The target is a GLPGLI family protein from Pseudobacter ginsenosidimutans.

Target sequence: MEQVKKTLLPLVFTLMVLPLLAQEPKDYHPDLTQMMKEIRTKQINHTLMNGHSVILSPMMNRKVTLTVFMKDSTKLELPYTTFRLDTALKKFCLIHTDKDKRRSDSSRSTRIYPDETVKVTRLIGGTKLITGYPVDDCWLFPEIKGKITLYTMFTDIPNDKMEVQYVRGYSFDNGPVLPWNSNEMRKIIAADRDAAALYASGEYLRAVKLFNRNARKTEGKKEE

Starting binder sequence: MSLKEQIEEQKMKLYQLAEQNNEIYDKAEDDPDNKEYKKEYERIEKEIDEANVILHKLMEALQ

In silico complex, binder last:
Amino acid sequence: MEQVKKTLLPLVFTLMVLPLLAQEPKDYHPDLTQMMKEIRTKQINHTLMNGHSVILSPMMNRKVTLTVFMKDSTKLELPYTTFRLDTALKKFCLIHTDKDKRRSDSSRSTRIYPDETVKVTRLIGGTKLITGYPVDDCWLFPEIKGKITLYTMFTDIPNDKMEVQYVRGYSFDNGPVLPWNSNEMRKIIAADRDAAALYASGEYLRAVKLFNRNARKTEGKKEE
Amino acid sequence: MSLKEQIEEQKMKLYQLAEQNNEIYDKAEDDPDNKEYKKEYERIEKEIDEANVILHKLMEALQ
């Protein structure tokens, strides 16, 4: 990374444009972009995925800033935005609140539905980009990433609030995104004895994280 | 009652809780110092958490 200093940029401009010029593949993951394309192009059985569309979380009332990429090519940065279940349509939507308008103003709140969007993103701490892609009734976010990837309907769930019931789907290796199924996951986890023991004790999320950690170690040994 | 019917009953309960949550959230936003709305919001969230667990267990049994 010391090669960046040799680009002859002014020190101040180097700091402001370094991420753009450096465009380091390891911090921006094309694999995530490719994975989300696979979600969009793979057959997802919407009936099975809809079986979890009503799972609610306190995180849906958490106000977040999202970048929303609309199908009409507009890009919106929406602060003070929450996920809400539209009970009439049985779909999650985004509720954006315009804090500059009075609470009695009916135009203070706007709704955006998944089928109006190409994707939504959340940038956490200036460096961690989380991308959600629309399915029929919600957005899917890869909240746990690795050889096993777990997808939720809500982004940036705190570790102490993350529960298995919020997992909507999973993928294994380069496989398709499938609806969450604890029995099928058990078969995958069985390849790692320590992870399988955690899984058998009911520690599903810890088991997946351990499986992924061990898989990374095995890949590191092969690359040595 | 069949497993499928139990699942649909629990989904309907969650939709009703979602409506209550939406209403109380809006009321609490309009009157943020109202301790009764805050207490009602917390009660509804607890019921949602309990219903989520039940629905998840029913869906697991279906698999």

Every structure and binding effect described here is predicted by computation, and none has been measured in a laboratory.

## Candidate 1: H56R

Problem: The incumbent, or best design so far, is the starting binder. His56, in its second helix, rests against target Val164 and Gln165. What is the predicted consequence of H56R for binding?

Solution: Greatly reduced binding. Arg56 only grazes those residues, and binder Glu60 loses its hydrogen bond to target Ser182. A compact ring probably fits this surface better than a long, charged chain.

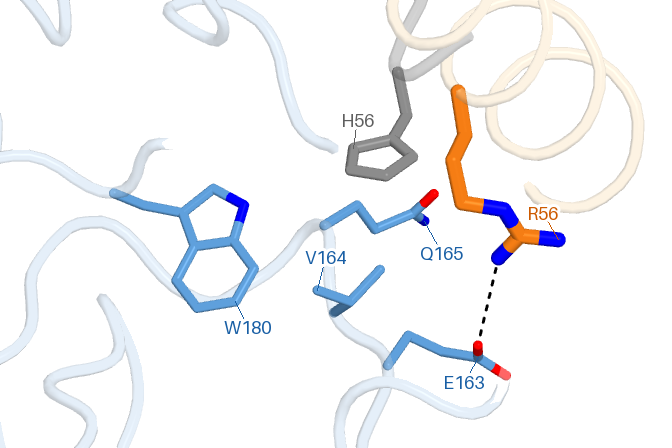
H56R near target Val164 and Gln165, with the old side chain in gray, the new one in orange and target residues in blue. Each close-up shows one of several predicted models, with close polar atoms joined by dashes; a bond that most other predictions lack is treated as absent in the text.

## Candidate 2: E60K

Problem: Glu60, near the end of the binder's second helix, hydrogen-bonds to target Ser182. Is E60K predicted to weaken or strengthen the association?

Solution: It is expected to weaken it sharply, and no reliable bound arrangement emerges. Lysine reverses the charge and cannot accept a hydrogen bond, either of which could matter here.

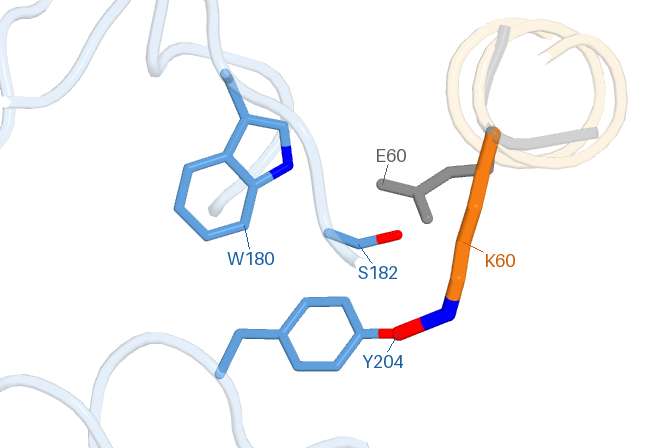
E60K with target Trp180, Ser182 and Tyr204.

## Candidate 3: D26W

Problem: Asp26, in the binder's first helix, forms a salt bridge with target Arg84. Is D26W predicted to be a gain-of-affinity change?

Solution: No, computed affinity falls steeply, and the binder cannot be placed with confidence. A bulky, neutral ring is probably a poor substitute for a short acid positioned to meet the arginine.

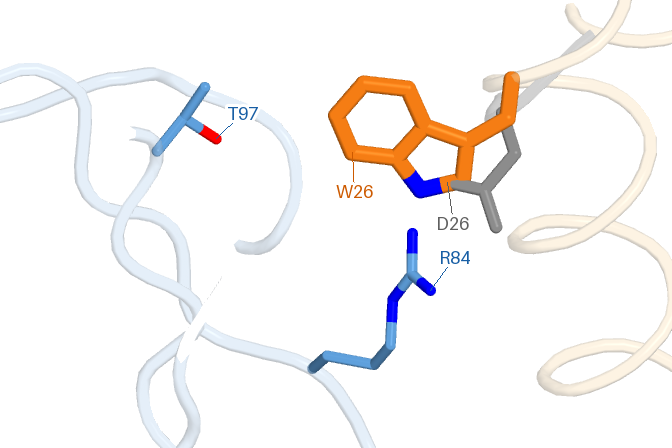
D26W laid onto the incumbent's pose, with target Arg84 and Thr97.

## Candidate 4: N52D

Problem: Asn52, midway along the binder's second helix, hydrogen-bonds to the backbone of target Leu56. Does N52D bring about stronger predicted binding than the incumbent's?

Solution: No, modelled binding weakens. Asp52 keeps a hydrogen bond to that backbone and lies against target Ile55 and Leu56, so lost contact is not the explanation. Placing a negative charge beside these nonpolar residues may cost too much.

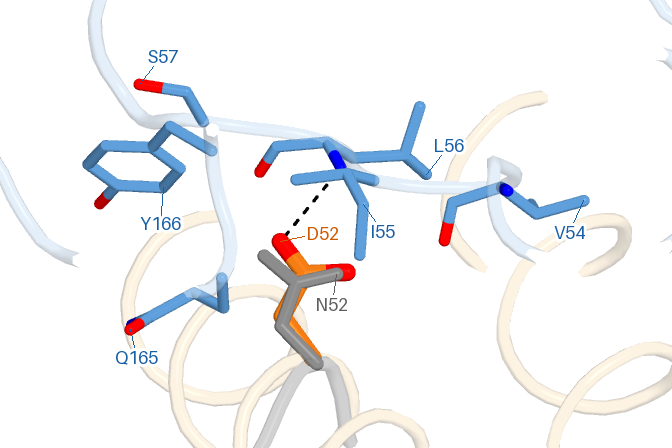
N52D with target Ile55 and Leu56.

## Candidate 5: K11W

Problem: Lys11, in the binder's first helix, leans on target Val54. Would ordering K11W be expected to give a better binder?

Solution: No, a much worse one is predicted, with no dependable pose. Although tryptophan is hydrophobic like valine, the site may need lysine's slender, flexible chain or its charge.

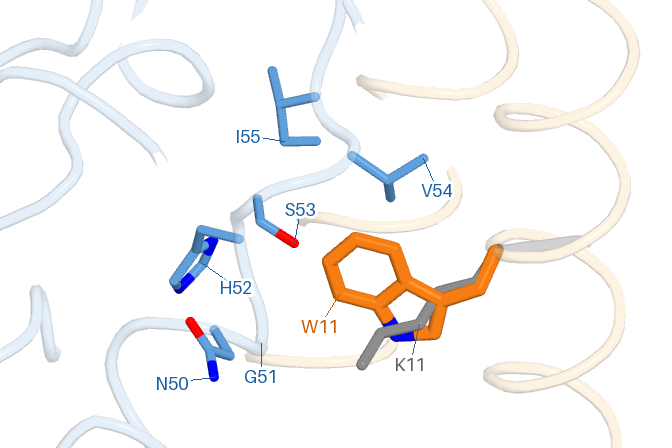
K11W laid onto the incumbent's pose, with target His52, Ser53 and Val54.

## Candidate 6: D26E

Problem: D26E lengthens the binder acid that pairs with target Arg84 by one carbon. How would you summarise the predicted effect on binding?

Solution: Reduced binding. Glu26 makes no lasting contact with the target. New contacts elsewhere do not compensate: binder Tyr25 meets target Arg84, binder Val53 meets target Gln165, and binder Asp49 hydrogen-bonds to target Tyr166. The salt bridge seems to depend on length as well as charge.

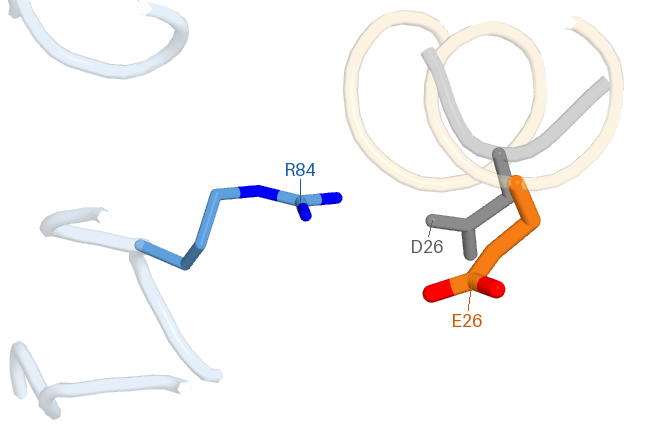
D26E with target Arg84.

## Candidate 7: N52Q

Problem: N52Q lengthens the binder amide that hydrogen-bonds to the backbone of target Leu56. Does it weaken or strengthen the modelled association?

Solution: It is predicted to strengthen it, and this candidate becomes the incumbent. Gln52 settles against target Ile55, although the hydrogen bond to Leu56 is not seen in this model. The backbone of binder Gln63 also gains a hydrogen bond to target Asn183. Glutamine may help by reaching Ile55 without bringing a charge.

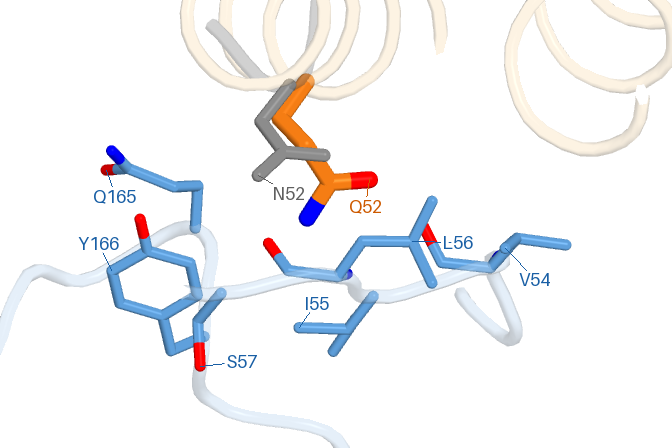
N52Q with target Ile55, Leu56 and Gln165.

## Candidate 8: Y41F

Problem: Tyr41, in the binder's second helix, both touches and hydrogen-bonds to target Asn61. Is Y41F, which removes the hydroxyl, a predicted gain in affinity?

Solution: Yes, computed affinity improves, and the new incumbent carries Y41F with N52Q. Phe41 still rests on Asn61. Binder Tyr15, Ala18 and Asn21 pick up contacts with target Thr87, Leu85 and Met60, respectively, while binder Glu29 loses its backbone hydrogen bond to target Arg103. The ring appears to be the useful part, and dropping the hydroxyl may let the first helix sit more snugly.

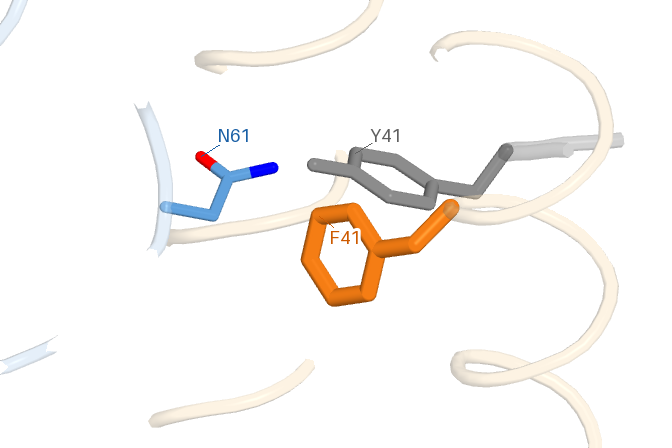
Y41F with target Asn61.

## Candidate 9: Q52T

Problem: In the current incumbent's model, binder Gln52 touches target Ile55 and Gln165 and does hydrogen-bond to the Leu56 backbone. Is Q52T expected to bind more strongly?

Solution: No, predicted binding roughly matches the incumbent's, so Gln52 stays. Thr52 keeps only the Gln165 contact. Neither a long side chain nor the backbone hydrogen bond seems essential, and the contacts do not explain why threonine does as well with less.

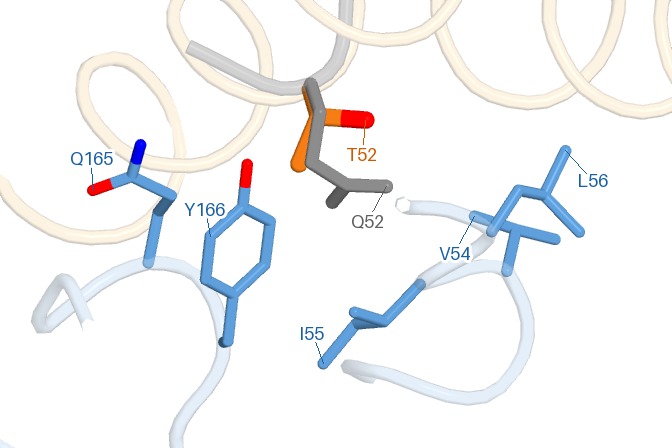
Q52T with target Ile55, Leu56 and Gln165.

## Candidate 10: E19N

Problem: Glu19, in the binder's first helix, lies against target Thr87 and hydrogen-bonds to it. Would E19N be expected to deliver a better binder?

Solution: No, the prediction is a far worse one. Asn19 only brushes target Arg84, Leu85 and Thr87, and the binder shifts position. At the distant end, binder Gln63 loses hydrogen bonds to target Ser182 and Asn183. Glutamate's reach and charge may help hold the whole binder in register.

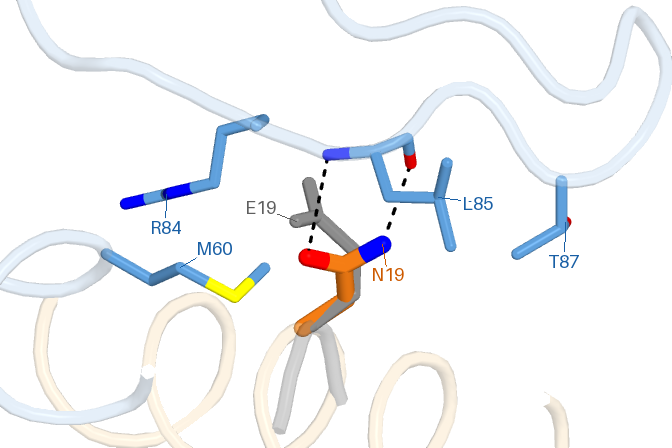
E19N, with the old binder laid onto the new pose, near target Arg84, Leu85 and Thr87.

## Candidate 11: Q52D

Problem: Q52D puts a short acid in place of the binder glutamine that contacts target Ile55, Gln165 and the Leu56 backbone. What does this mean for predicted binding?

Solution: Binding is reduced in the model. Asp52 keeps Ile55 and the backbone hydrogen bond but loses Gln165, while binder Glu29 regains its backbone bond to target Arg103. Aspartate has now trailed both asparagine and glutamine, whereas short, neutral threonine was tolerated. Charge is therefore a likelier culprit than length.

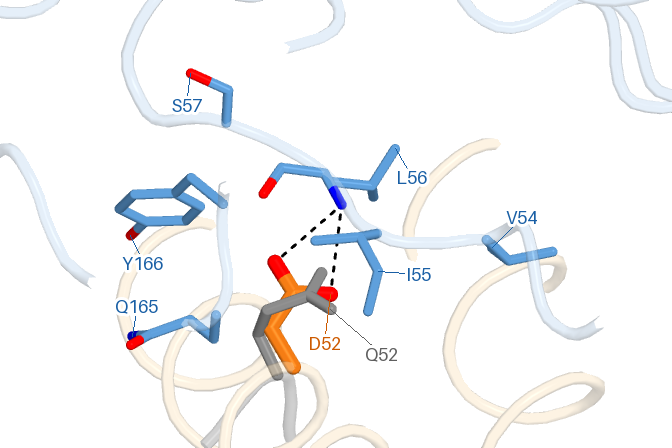
Q52D with target Ile55, Leu56 and Gln165.

## Candidate 12: N22W

Problem: Asn22, in the binder's first helix, touches target Arg84 and hydrogen-bonds to the backbone of target Leu85. Will N22W loosen or tighten the predicted association?

Solution: It is predicted to loosen it considerably. Trp22 still touches Arg84, but the hydrogen bond is gone. Binder Ala18 also parts from target Leu85, and binder Tyr25 from target Thr82, suggesting that the large ring props the helix away from the target's strand.

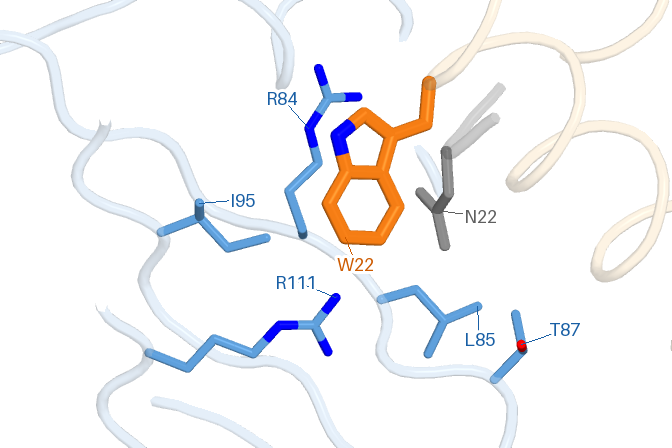
N22W with target Arg84, Leu85 and Thr87.

## Candidate 13: D49H

Problem: In the incumbent, Asp49 of the binder's second helix hydrogen-bonds to target Tyr166. Does D49H count as a gain-of-affinity change in the model?

Solution: Yes, predicted affinity rises, and D49H joins Y41F and N52Q in the incumbent. His49 hydrogen-bonds to target Glu163 instead. Histidine can donate a hydrogen bond to that acid, and the change probably also relieves repulsion between two negative charges.

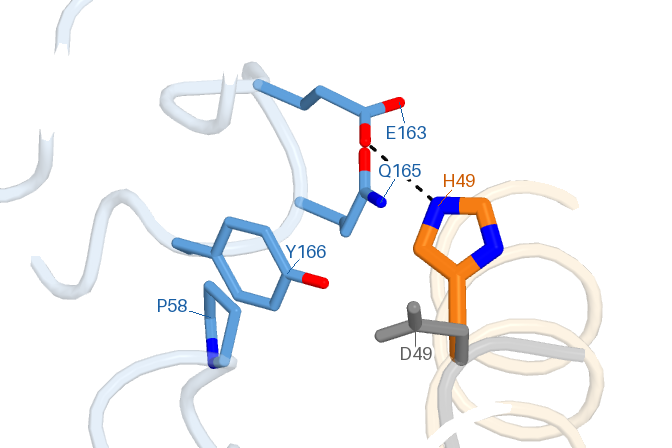
D49H with target Glu163 and Tyr166.

## Candidate 14: E19P

Problem: E19P puts proline in the binder's first helix, where glutamate touches and hydrogen-bonds to target Thr87. Does stronger predicted binding result?

Solution: No, computed binding weakens. Pro19 scarcely reaches Thr87. Binder Asn22 loses its bond to the target Leu85 backbone, and binder Tyr25 leaves target Lys63 and Thr82, although binder Asp30 gains a salt bridge with target Arg103. Like asparagine, proline gives up the Thr87 hydrogen bond, a plausible shared cause. The contacts leave unclear why proline, usually disruptive in a helix, brings the smaller setback.

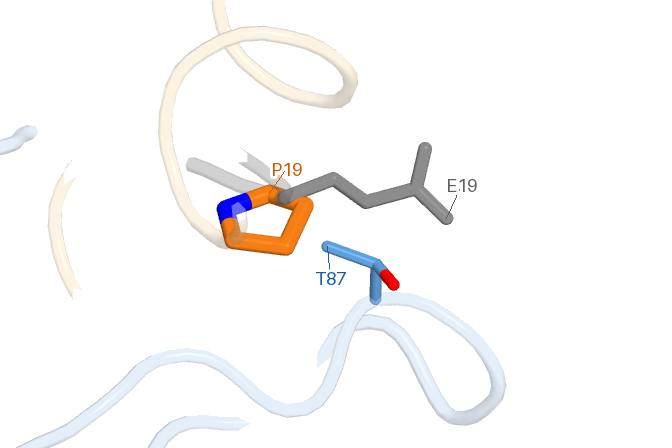
E19P with target Thr87.

## Candidate 15: I54T

Problem: Ile54, in the binder's second helix, has no persistent contact with the target. Would ordering I54T be expected to improve on the incumbent?

Solution: No, an about equivalent binder is predicted, and Ile54 is retained. Thr54 also stays clear of the target, which probably explains the tolerance. A hydrogen bond appears between binder Glu60 and target Tyr204, without evident benefit.

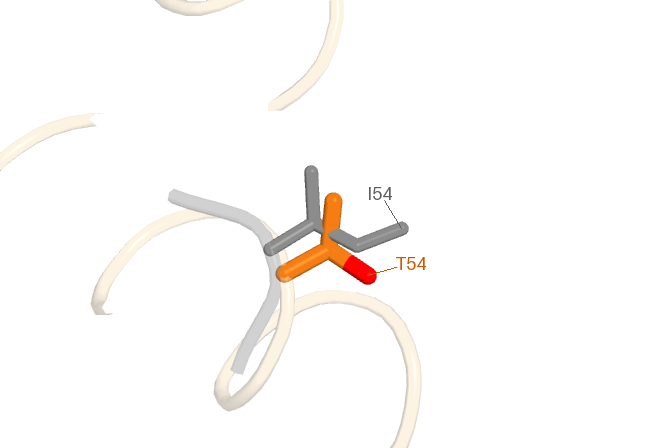
I54T, with no target residue near enough to be drawn.

## Candidate 16: K11A

Problem: K11A trims the binder lysine that leans on target Val54 to a methyl group. What is the predicted consequence for binding?

Solution: Greatly reduced binding, with no trustworthy pose. Both a smaller and a bulkier residue have now fared badly here, so crowding alone is an unlikely explanation. Lysine's shape, its charge or both may be needed.

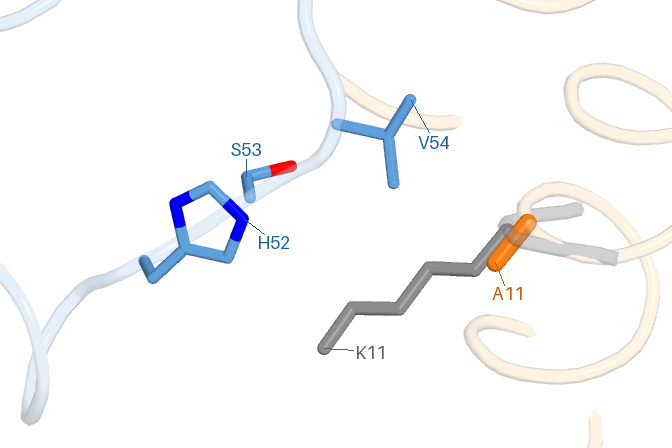
K11A laid onto the incumbent's pose, with target His52, Ser53 and Val54.

## What the target wants from a binder

The best design carries Y41F, D49H and N52Q. It is predicted to bind far better than the starting binder, and its interface is modelled with confidence.

Final binder sequence: MSLKEQIEEQKMKLYQLAEQNNEIYDKAEDDPDNKEYKKEFERIEKEIHEAQVILHKLMEALQ

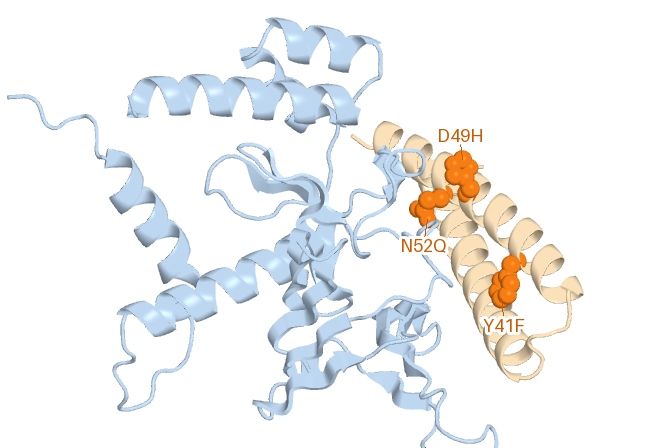
The final complex, with the target in pale blue, the binder in pale orange and the Y41F, D49H and N52Q side chains as orange spheres.

Along the binder's first helix, the predictions favor precisely sized polar side chains: Lys11 against target Val54, Glu19 at target Thr87, Asn22 at the target Leu85 backbone and Asp26 opposite target Arg84. Binder Leu14, Tyr15, Ala18 and Ile48 together cover target Val54, Leu56 and Leu85, though those binder positions were never varied.

Along the second helix, the predictions favor a plain aromatic ring at 41 against target Asn61, histidine at 49 facing target Glu163, and neutral glutamine or threonine at 52 near target Gln165. They also favor keeping His56 on target Val164 and Gln165, and Glu60 at target Ser182. Binder position 54, away from the interface, accepts isoleucine or threonine.

The predictions argue against tryptophan at binder positions 11, 22 and 26, shortening the side chains at 11 and 19, lengthening the acid at 26, aspartate at 49 or 52, and a long positive side chain at 56 or 60.